Researcher: The target is octopus profilin, with this sequence: MASWNDYVKTIQKSCGDCDKGCILGRDGTIWTTSQDNVLNISPEEASKFASSINDQQNDTLSSTGVTMCGEKYNFIRKDDRFLFCKKGGQGSLSIQWSEKSIIVAHCKEGGSTGKVNEALHKTMSHLEHCDY

The starting design is a 74-residue minibinder: SLSSIISALKEEVAKLEKDLSIKEKDEAYDEAEEEYRKFREALGGEKLDDDADDVIDIIILIPYIEFLKKKRSQ

Backbone model:
Amino acid sequence: MASWNDYVKTIQKSCGDCDKGCILGRDGTIWTTSQDNVLNISPEEASKFASSINDQQNDTLSSTGVTMCGEKYNFIRKDDRFLFCKKGGQGSLSIQWSEKSIIVAHCKEGGSTGKVNEALHKTMSHLEHCDY
Amino acid sequence: SLSSIISALKEEVAKLEKDLSIKEKDEAYDEAEEEYRKFREALGGEKLDDDADDVIDIIILIPYIEFLKKKRSQ
């Protein structure tokens, strides 16, 4: 892979319903750069999310959801290092993280969440094997 | 209250998801999304106010619980 944006393209090649995505560090730094296929979240949104997943004693995300690109996505479910949220009319956010990285995958309204999540899990596994 | 109902649905989801694989949960959700999509189409696809749309988004948990139960019985 030549760039962080190319990892997003890899998810999208596996599942066209993933229309946008981004990659962050665990410190909230945005690794992807602005492009048509990139979910261009604000630095404040990125930092807030990264801080939220570092809270080991209180999972407030289940009550607050996640705001990205100014839209609040309602919490649906979580798993180990995985969060899934939905906003009607906008689609859904599937978010997975490792010790070093966070991948956010947006599924367009009406798309297959299961296929997006499968592509996300595979891409995260690849990053983890590359020590990210 | 509506907040209490939402919390109960989320807690039931968490309980039912325990011991299911990620693939099983994704499959149950996709089936629930299909039922939810039919519901949204019956509303004419019109965007409601933000509060009403938030309630409708959470209503997907009802069919999700149904399909999670089906996965657990398999």
């Amino acid at each position: 892979m030549a760039s962080w944006n190319d990892y997003v393209k890899t998810i999208q090649k596996s599942c066209g319903d993933c229309d946008k995505g981004c990659i962050l560090g665990r410190d909230g730094t945005i690794w992807t750069t602005s492009q048509d296929n990139v979910l261009n979240i604000s630095p404040e949104e990125a930092s807030k999310f990264a801080s939220s997943i570092n809270d080991q004693q209180n999972d407030t995300l289940s009550s607050t959801g996640v705001t990205m690109c100014g839209e609040k996505y309602n919490f649906i479910r979580k798993d180990d290092r995985f969060l899934f949220c939905k906003k009607g009319g906008q689609g859904s956010l599937s978010i997975q993280w490792s010790e070093k990285s966070i991948i956010v995958a947006h599924c367009k309204e009406g798309g297959s969440t299961g296929k997006v999540n499968e592509a996300l899990h595979k891409t995260m596994s690849h990053l983890e094997h590359c020590d990210y | 209250s509506l907040s209490s109902i939402i919390s109960a649905l989320k807690e039931e989801v968490a309980k039912l998801e325990k011991d299911l694989s990620i693939k099983e949960k994704d499959e149950a959700y996709d089936e629930a999304e299909e039922e939810y999509r039919k519901f949204r189409e019956a509303l004419g696809g019109e965007k409601l106010d933000d509060d009403a749309d938030d309630v409708i988004d959470i209503i997907i948990l009802i069919p999700y619980i149904e399909f999670l139960k089906k996965k657990r019985s398999q």

How does it sit on the target?

Modeller: The structures and binding effects are computed rather than measured, so they may be mistaken. The binder's second helix supplies much of the interface. Its Tyr29 rests on target Ile76, Phe84 and Thr113, while its Lys25, Asp26 and Glu33 form salt bridges with target Asp79, Arg77 and Lys86, respectively. The third helix lies along target Asn74, Ile76 and Lys87, and the first reaches target Ser62 and Phe75.

Researcher: Call the best design so far the reference, and make each variant from it. Does the swap Y64W hurt binding?

Modeller: Yes, predicted binding suffers. Binder Tyr64, in the third helix, lies against target Arg77 and hydrogen-bonds to it. The variant has no reliable placement, so I can only infer that tryptophan, larger and lacking the hydroxyl, fits less well.

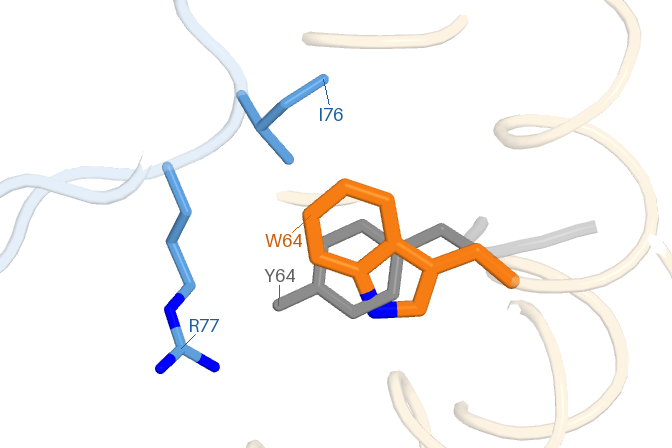
Y64W beside target Ile76 and Arg77, with the old side chain gray, the new one orange and target residues blue. Dashes in these pictures mark polar contacts in a single prediction; the text follows the consensus of the predictions, so the two can differ.

Researcher: Predict the effect of Y64E on complex formation.

Modeller: It is predicted to be strongly disfavoured. Glutamate might seem a natural partner for target Arg77, but no dependable arrangement emerges. Charge apparently cannot replace tyrosine's ring and reach.

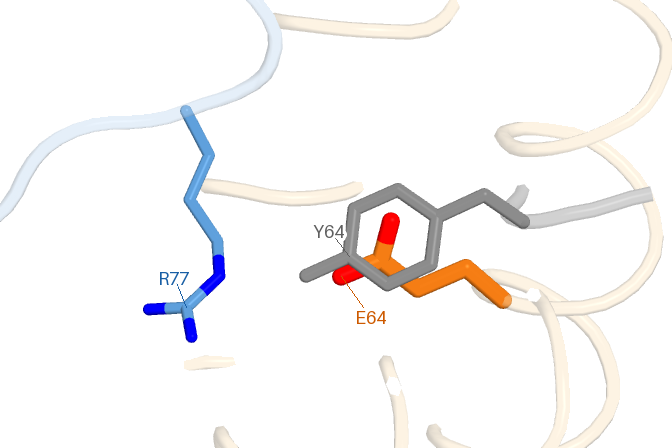
Y64E beside target Arg77.

Researcher: Should the variant with K10F, D30E and E33K bind worse than the reference?

Modeller: Yes, it is expected to bind worse, and its contacts are uncertain. In the reference, binder Lys10 hydrogen-bonds to the backbone of target Ser62, and binder Asp30 to target Ser112 and the backbone of Thr113 and Gly114. Those bonds may be disturbed, and E33K could repel target Lys86, but the effects cannot be separated.

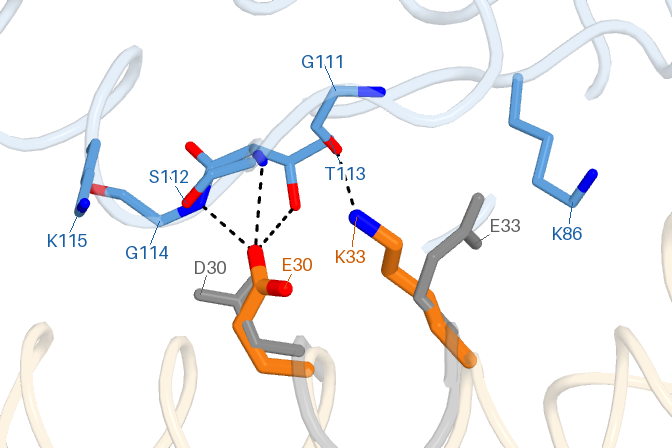
D30E and E33K near target Lys86, Ser112, Thr113 and Gly114.

Researcher: Does K10P bring stronger binding?

Modeller: No, predicted binding weakens greatly. Binder Lys10 meets target Ser62 and Phe75, whereas the proline variant cannot be placed with confidence. Proline lacks a backbone amide hydrogen and probably disrupts the first helix.

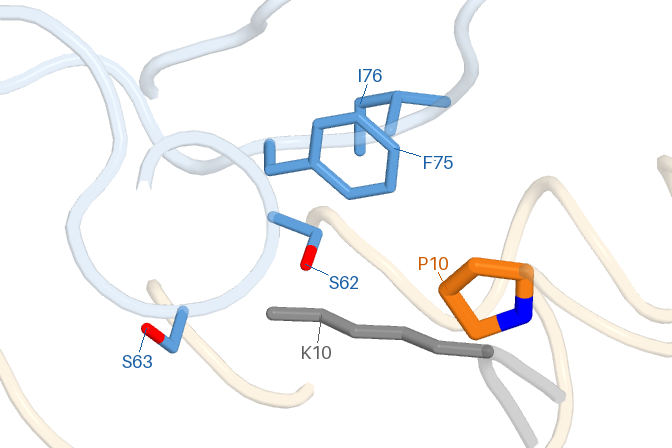
K10P near target Ser62 and Phe75.

Researcher: State whether I22F is favourable or unfavourable.

Modeller: Favourable, by prediction. Binder Ile22, in the second helix, only grazes target Asp79 and His121. Phenylalanine settles against both and also reaches target Phe82 and Asn117. The ring seems to fill underused space, outweighing a lost hydrogen bond between binder Asp57 and target Asn74. This becomes the reference.

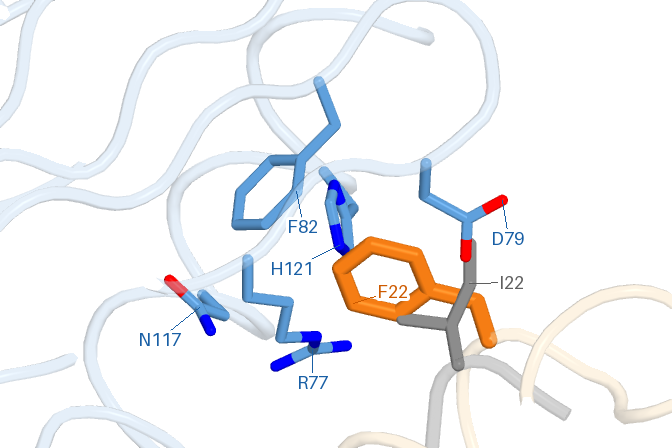
I22F among target Asp79, Phe82, Asn117 and His121.

Researcher: Does the variant with K10Q, E17T and D53N hold on more tightly?

Modeller: Seemingly yes, as modelled, and all three swaps carry forward. Binder Gln10 stays against target Phe75 but loses the bond to target Ser62. Binder Thr17 skims target Arg77, much as the glutamate does, and binder position 53 makes no lasting contact either way. Elsewhere, binder Tyr64 gains contact with target Ile76, while some packing on target Lys86 disappears. These contacts do not clearly explain the gain.

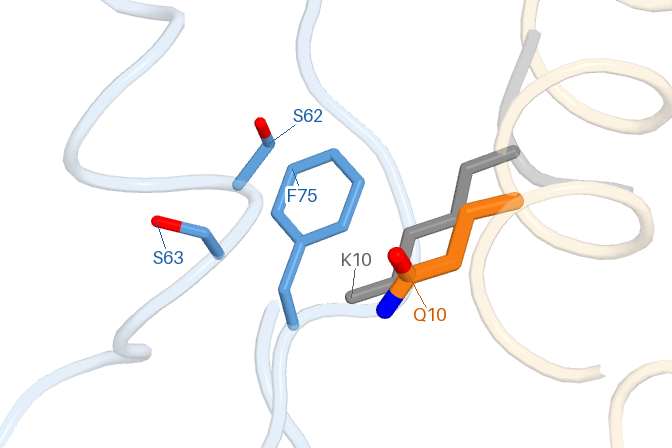
K10Q beside target Ser62, Ser63 and Phe75.

Researcher: Do K25M, D30Y, D57R and I60F together hurt binding?

Modeller: Yes, severely in the prediction, leaving no trustworthy pose. The swaps remove binder Lys25's salt bridge to target Asp79 and put a bulky ring where binder Asp30 bonds to the backbone of target Thr113. Binder Asp57, beside target Lys87, turns positive, and binder Ile60, at the edge of target Ile76, grows. Any of these could contribute.

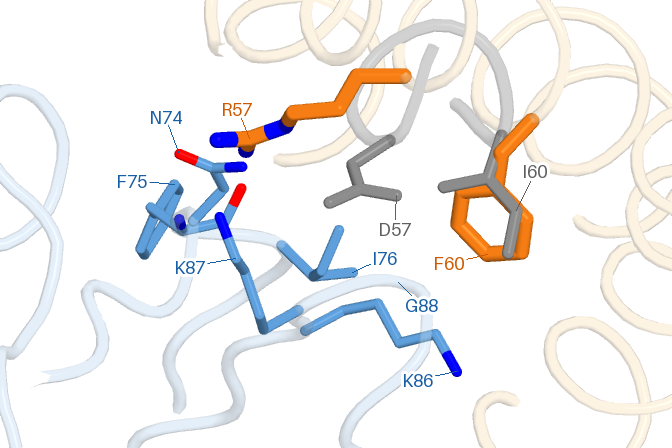
D57R and I60F, laid onto the earlier design's pose, near target Ile76, Lys86, Lys87 and Gly88.

Researcher: What do F22N, K25D and R37H do to complex formation?

Modeller: It is predicted to be heavily disfavoured, with the new contacts unresolved. The binder loses the ring that covers target Phe82 and His121, and its Asp25 would face target Asp79, acid against acid. Both are plausible causes. Binder Arg37 only brushes target Gly110, though its swap cannot be cleared of blame.

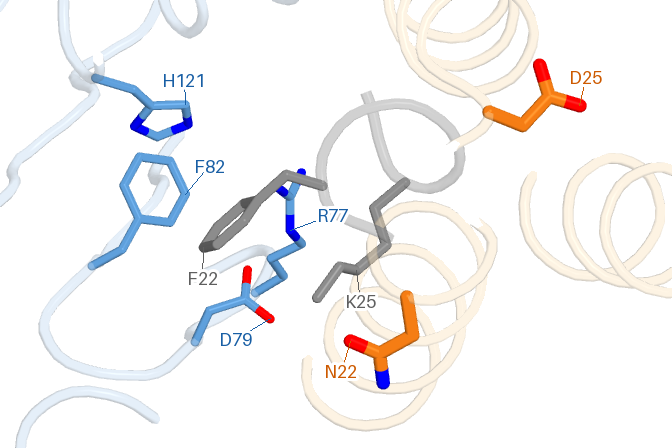
F22N and K25D, laid onto the earlier design's pose, near target Arg77, Asp79, Phe82 and His121.

Researcher: Should Q10L, F22L, Y29R and Y64V give worse binding than the reference?

Modeller: Yes, far worse is expected, and the variant finds no convincing position. Binder Gln10 touches target Phe75, while binder Phe22, Tyr29 and Tyr64 between them cover target Ile76, Phe82 and Phe84. Removing those rings and bringing a charge to that greasy surface probably undermines the packing.

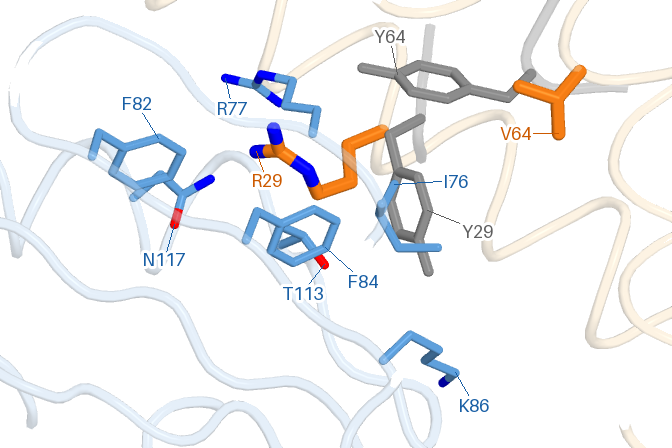
Y29R and Y64V, laid onto the earlier design's pose, near target Ile76, Arg77, Phe84 and Thr113.

Researcher: Does K25N strengthen binding?

Modeller: No, computed binding weakens. Binder Asn25 still touches target Arg77 but loses lysine's salt bridge with target Asp79. That pairing appears to be worth more than relief from the like charge of target Arg77.

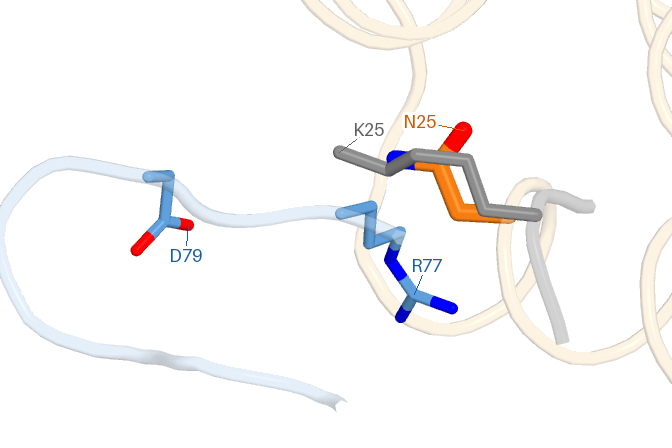
K25N beside target Arg77 and Asp79.

Researcher: Are V13A, E33H and D50H together favourable or unfavourable?

Modeller: Unfavourable, as predicted. Binder His33 hydrogen-bonds to target Lys86 and touches target Gly110, which may be a poor trade for glutamate's salt bridge. The other swaps also give up faint contacts, binder Val13's with target Ile76 and Arg77 and binder Asp50's with target Lys87, so the cause is not isolated.

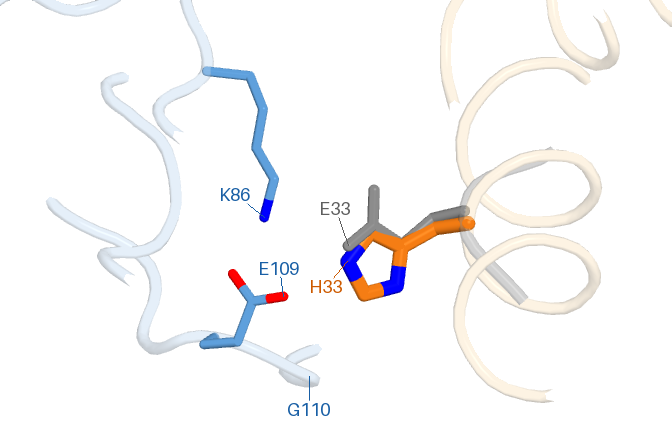
E33H near target Lys86, Glu109 and Gly110.

Researcher: Does the variant with I6M, E41K, I58L and L61Y grip more tightly?

Modeller: Seemingly yes, in the prediction, and it becomes the reference. Binder Tyr61 keeps leucine's contact with target Ile76 and adds a hydrogen bond to the backbone of target Phe75. Binder Met6 newly reaches target Asn74 as binder position 58 lets go of it, and binder position 41 stays out of contact. Tyrosine's combination of packing and bonding may help, but the credit belongs to the group.

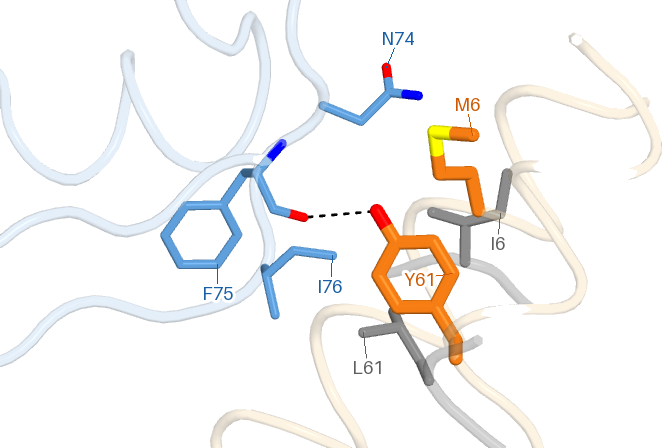
L61Y and I6M beside target Asn74, Phe75 and Ile76.

Researcher: Do Y29H, E33P and Y61W hurt binding?

Modeller: Yes, the predicted loss is large, and the bound geometry is unclear. Histidine offers target Ile76 and Phe84 a smaller, more polar ring. Proline removes the salt bridge to target Lys86 and may distort the second helix, while tryptophan lacks tyrosine's hydroxyl for bonding to target Phe75's backbone.

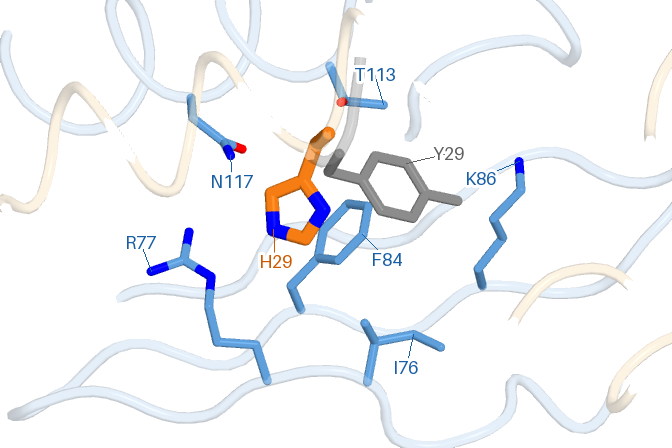
Y29H among target Ile76, Phe84 and Thr113.

Researcher: Predict how K23E affects complex formation.

Modeller: It is predicted to leave it essentially unaffected. Neither residue at binder position 23 steadily touches the target, which probably explains why charge reversal is tolerated. The reference keeps its lysine.

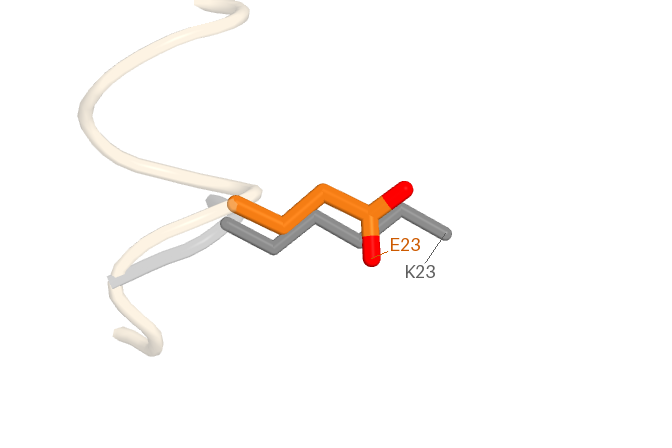
K23E, with no target residue close enough to be drawn.

Researcher: Should the variant with F22Y, K25I and D26I bind worse?

Modeller: Yes, it is expected to be far worse. Binder Tyr22 hydrogen-bonds to target Gln96 and Asn117 but leaves target Asp79 and His121, and binder Ile26 gains packing against target Phe82 and Phe84. However, the salt bridges from binder positions 25, 26 and 33 to target Asp79, Arg77 and Lys86 all vanish. The new contacts apparently cannot make up for that.

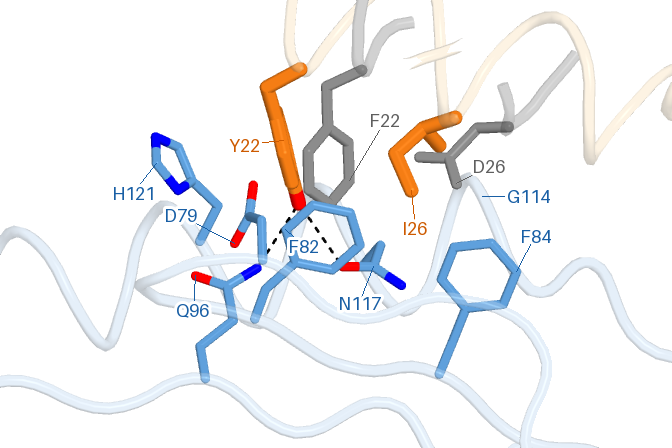
F22Y and D26I near target Phe82, Phe84, Gln96 and Asn117.

Researcher: Does F67L produce stronger binding?

Modeller: No, modelled binding roughly matches the reference. Binder position 67, in the third helix, makes no persistent target contact with either side chain. The swap is not kept.

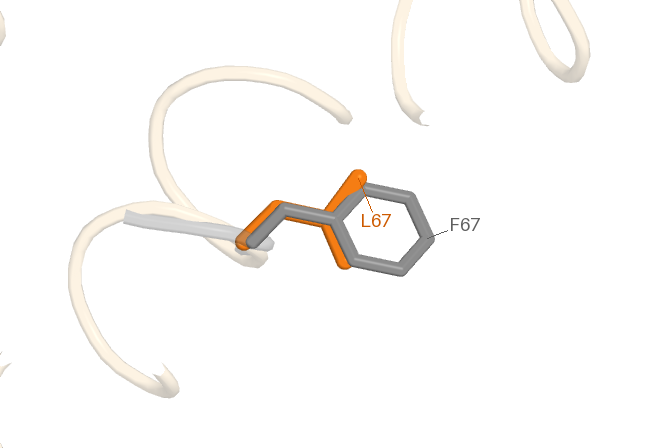
F67L, with no target residue near enough to be shown.

Researcher: Is the combination of K25P, Y29V and D57E favourable or unfavourable?

Modeller: Very unfavourable, by prediction, and the binder shifts on the target. Its Pro25 loses target Arg77 and Asp79 and may strain the helix. Its Val29 retains target Phe84 and Thr113 but misses Ile76. Its Glu57 leans on target Lys86, giving up aspartate's bonds to target Lys87 and Gly88. These losses may compound one another.

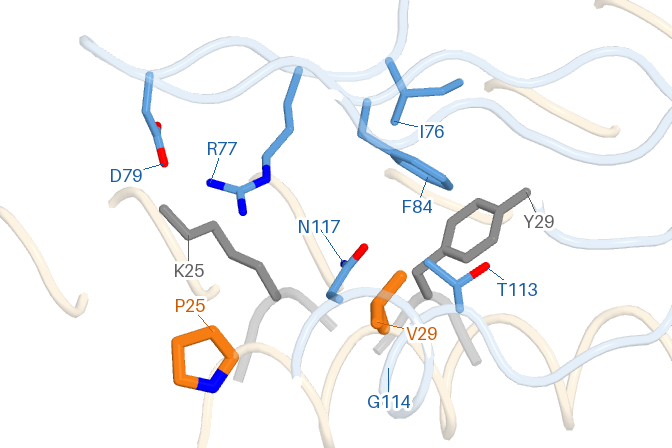
Y29V and K25P near target Ile76, Arg77, Asp79, Phe84 and Thr113.

Researcher: Which design is best overall?

Modeller: The one carrying I6M, K10Q, E17T, I22F, E41K, D53N, I58L and L61Y. It is predicted to bind far better than the start, with a confidently modelled interface.

Its sequence is: SLSSIMSALQEEVAKLTKDLSFKEKDEAYDEAEEEYRKFRKALGGEKLDDDANDVIDLIIYIPYIEFLKKKRSQ

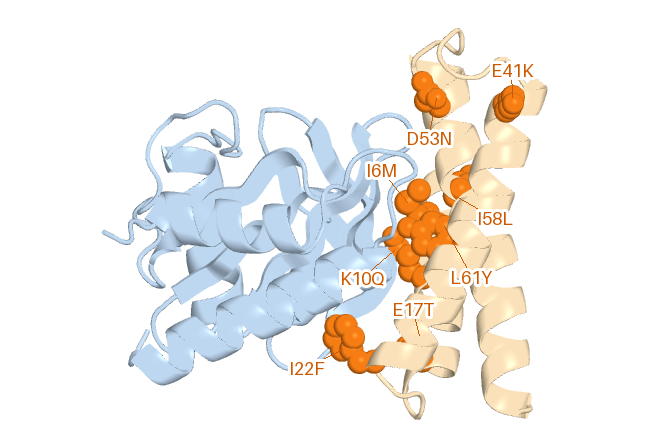
The final complex, with the target pale blue, the binder pale orange and side chains that differ from the start as orange spheres.

Researcher: What does this target want from a binder?

Modeller: The predictions favour aromatic packing bordered by matched charges. Binder Phe22, the only gain traced to a single swap, covers target Phe82 and His121. Binder Tyr29, Tyr61 and Tyr64 gather around target Ile76, the latter two also hydrogen-bonding to the target. From the first helix, binder Met6 and Gln10 meet target Asn74 and Phe75.

Around these, the favoured binder has Lys25 facing target Asp79, Asp26 facing target Arg77, Glu33 facing target Lys86, Arg40 facing target Glu109, and Asp54 and Asp57 facing target Lys87. Its short, polar Asp30 bonds to the target's Ser112 to Gly114 stretch.

The predictions argue against proline in the contacting helices, tryptophan or glutamate at binder position 64, shrinking the interface rings, and removing or reversing the paired charges, although much of that evidence comes from combined swaps. Lone swaps away from the interface, at binder positions 23 and 67, make little predicted difference.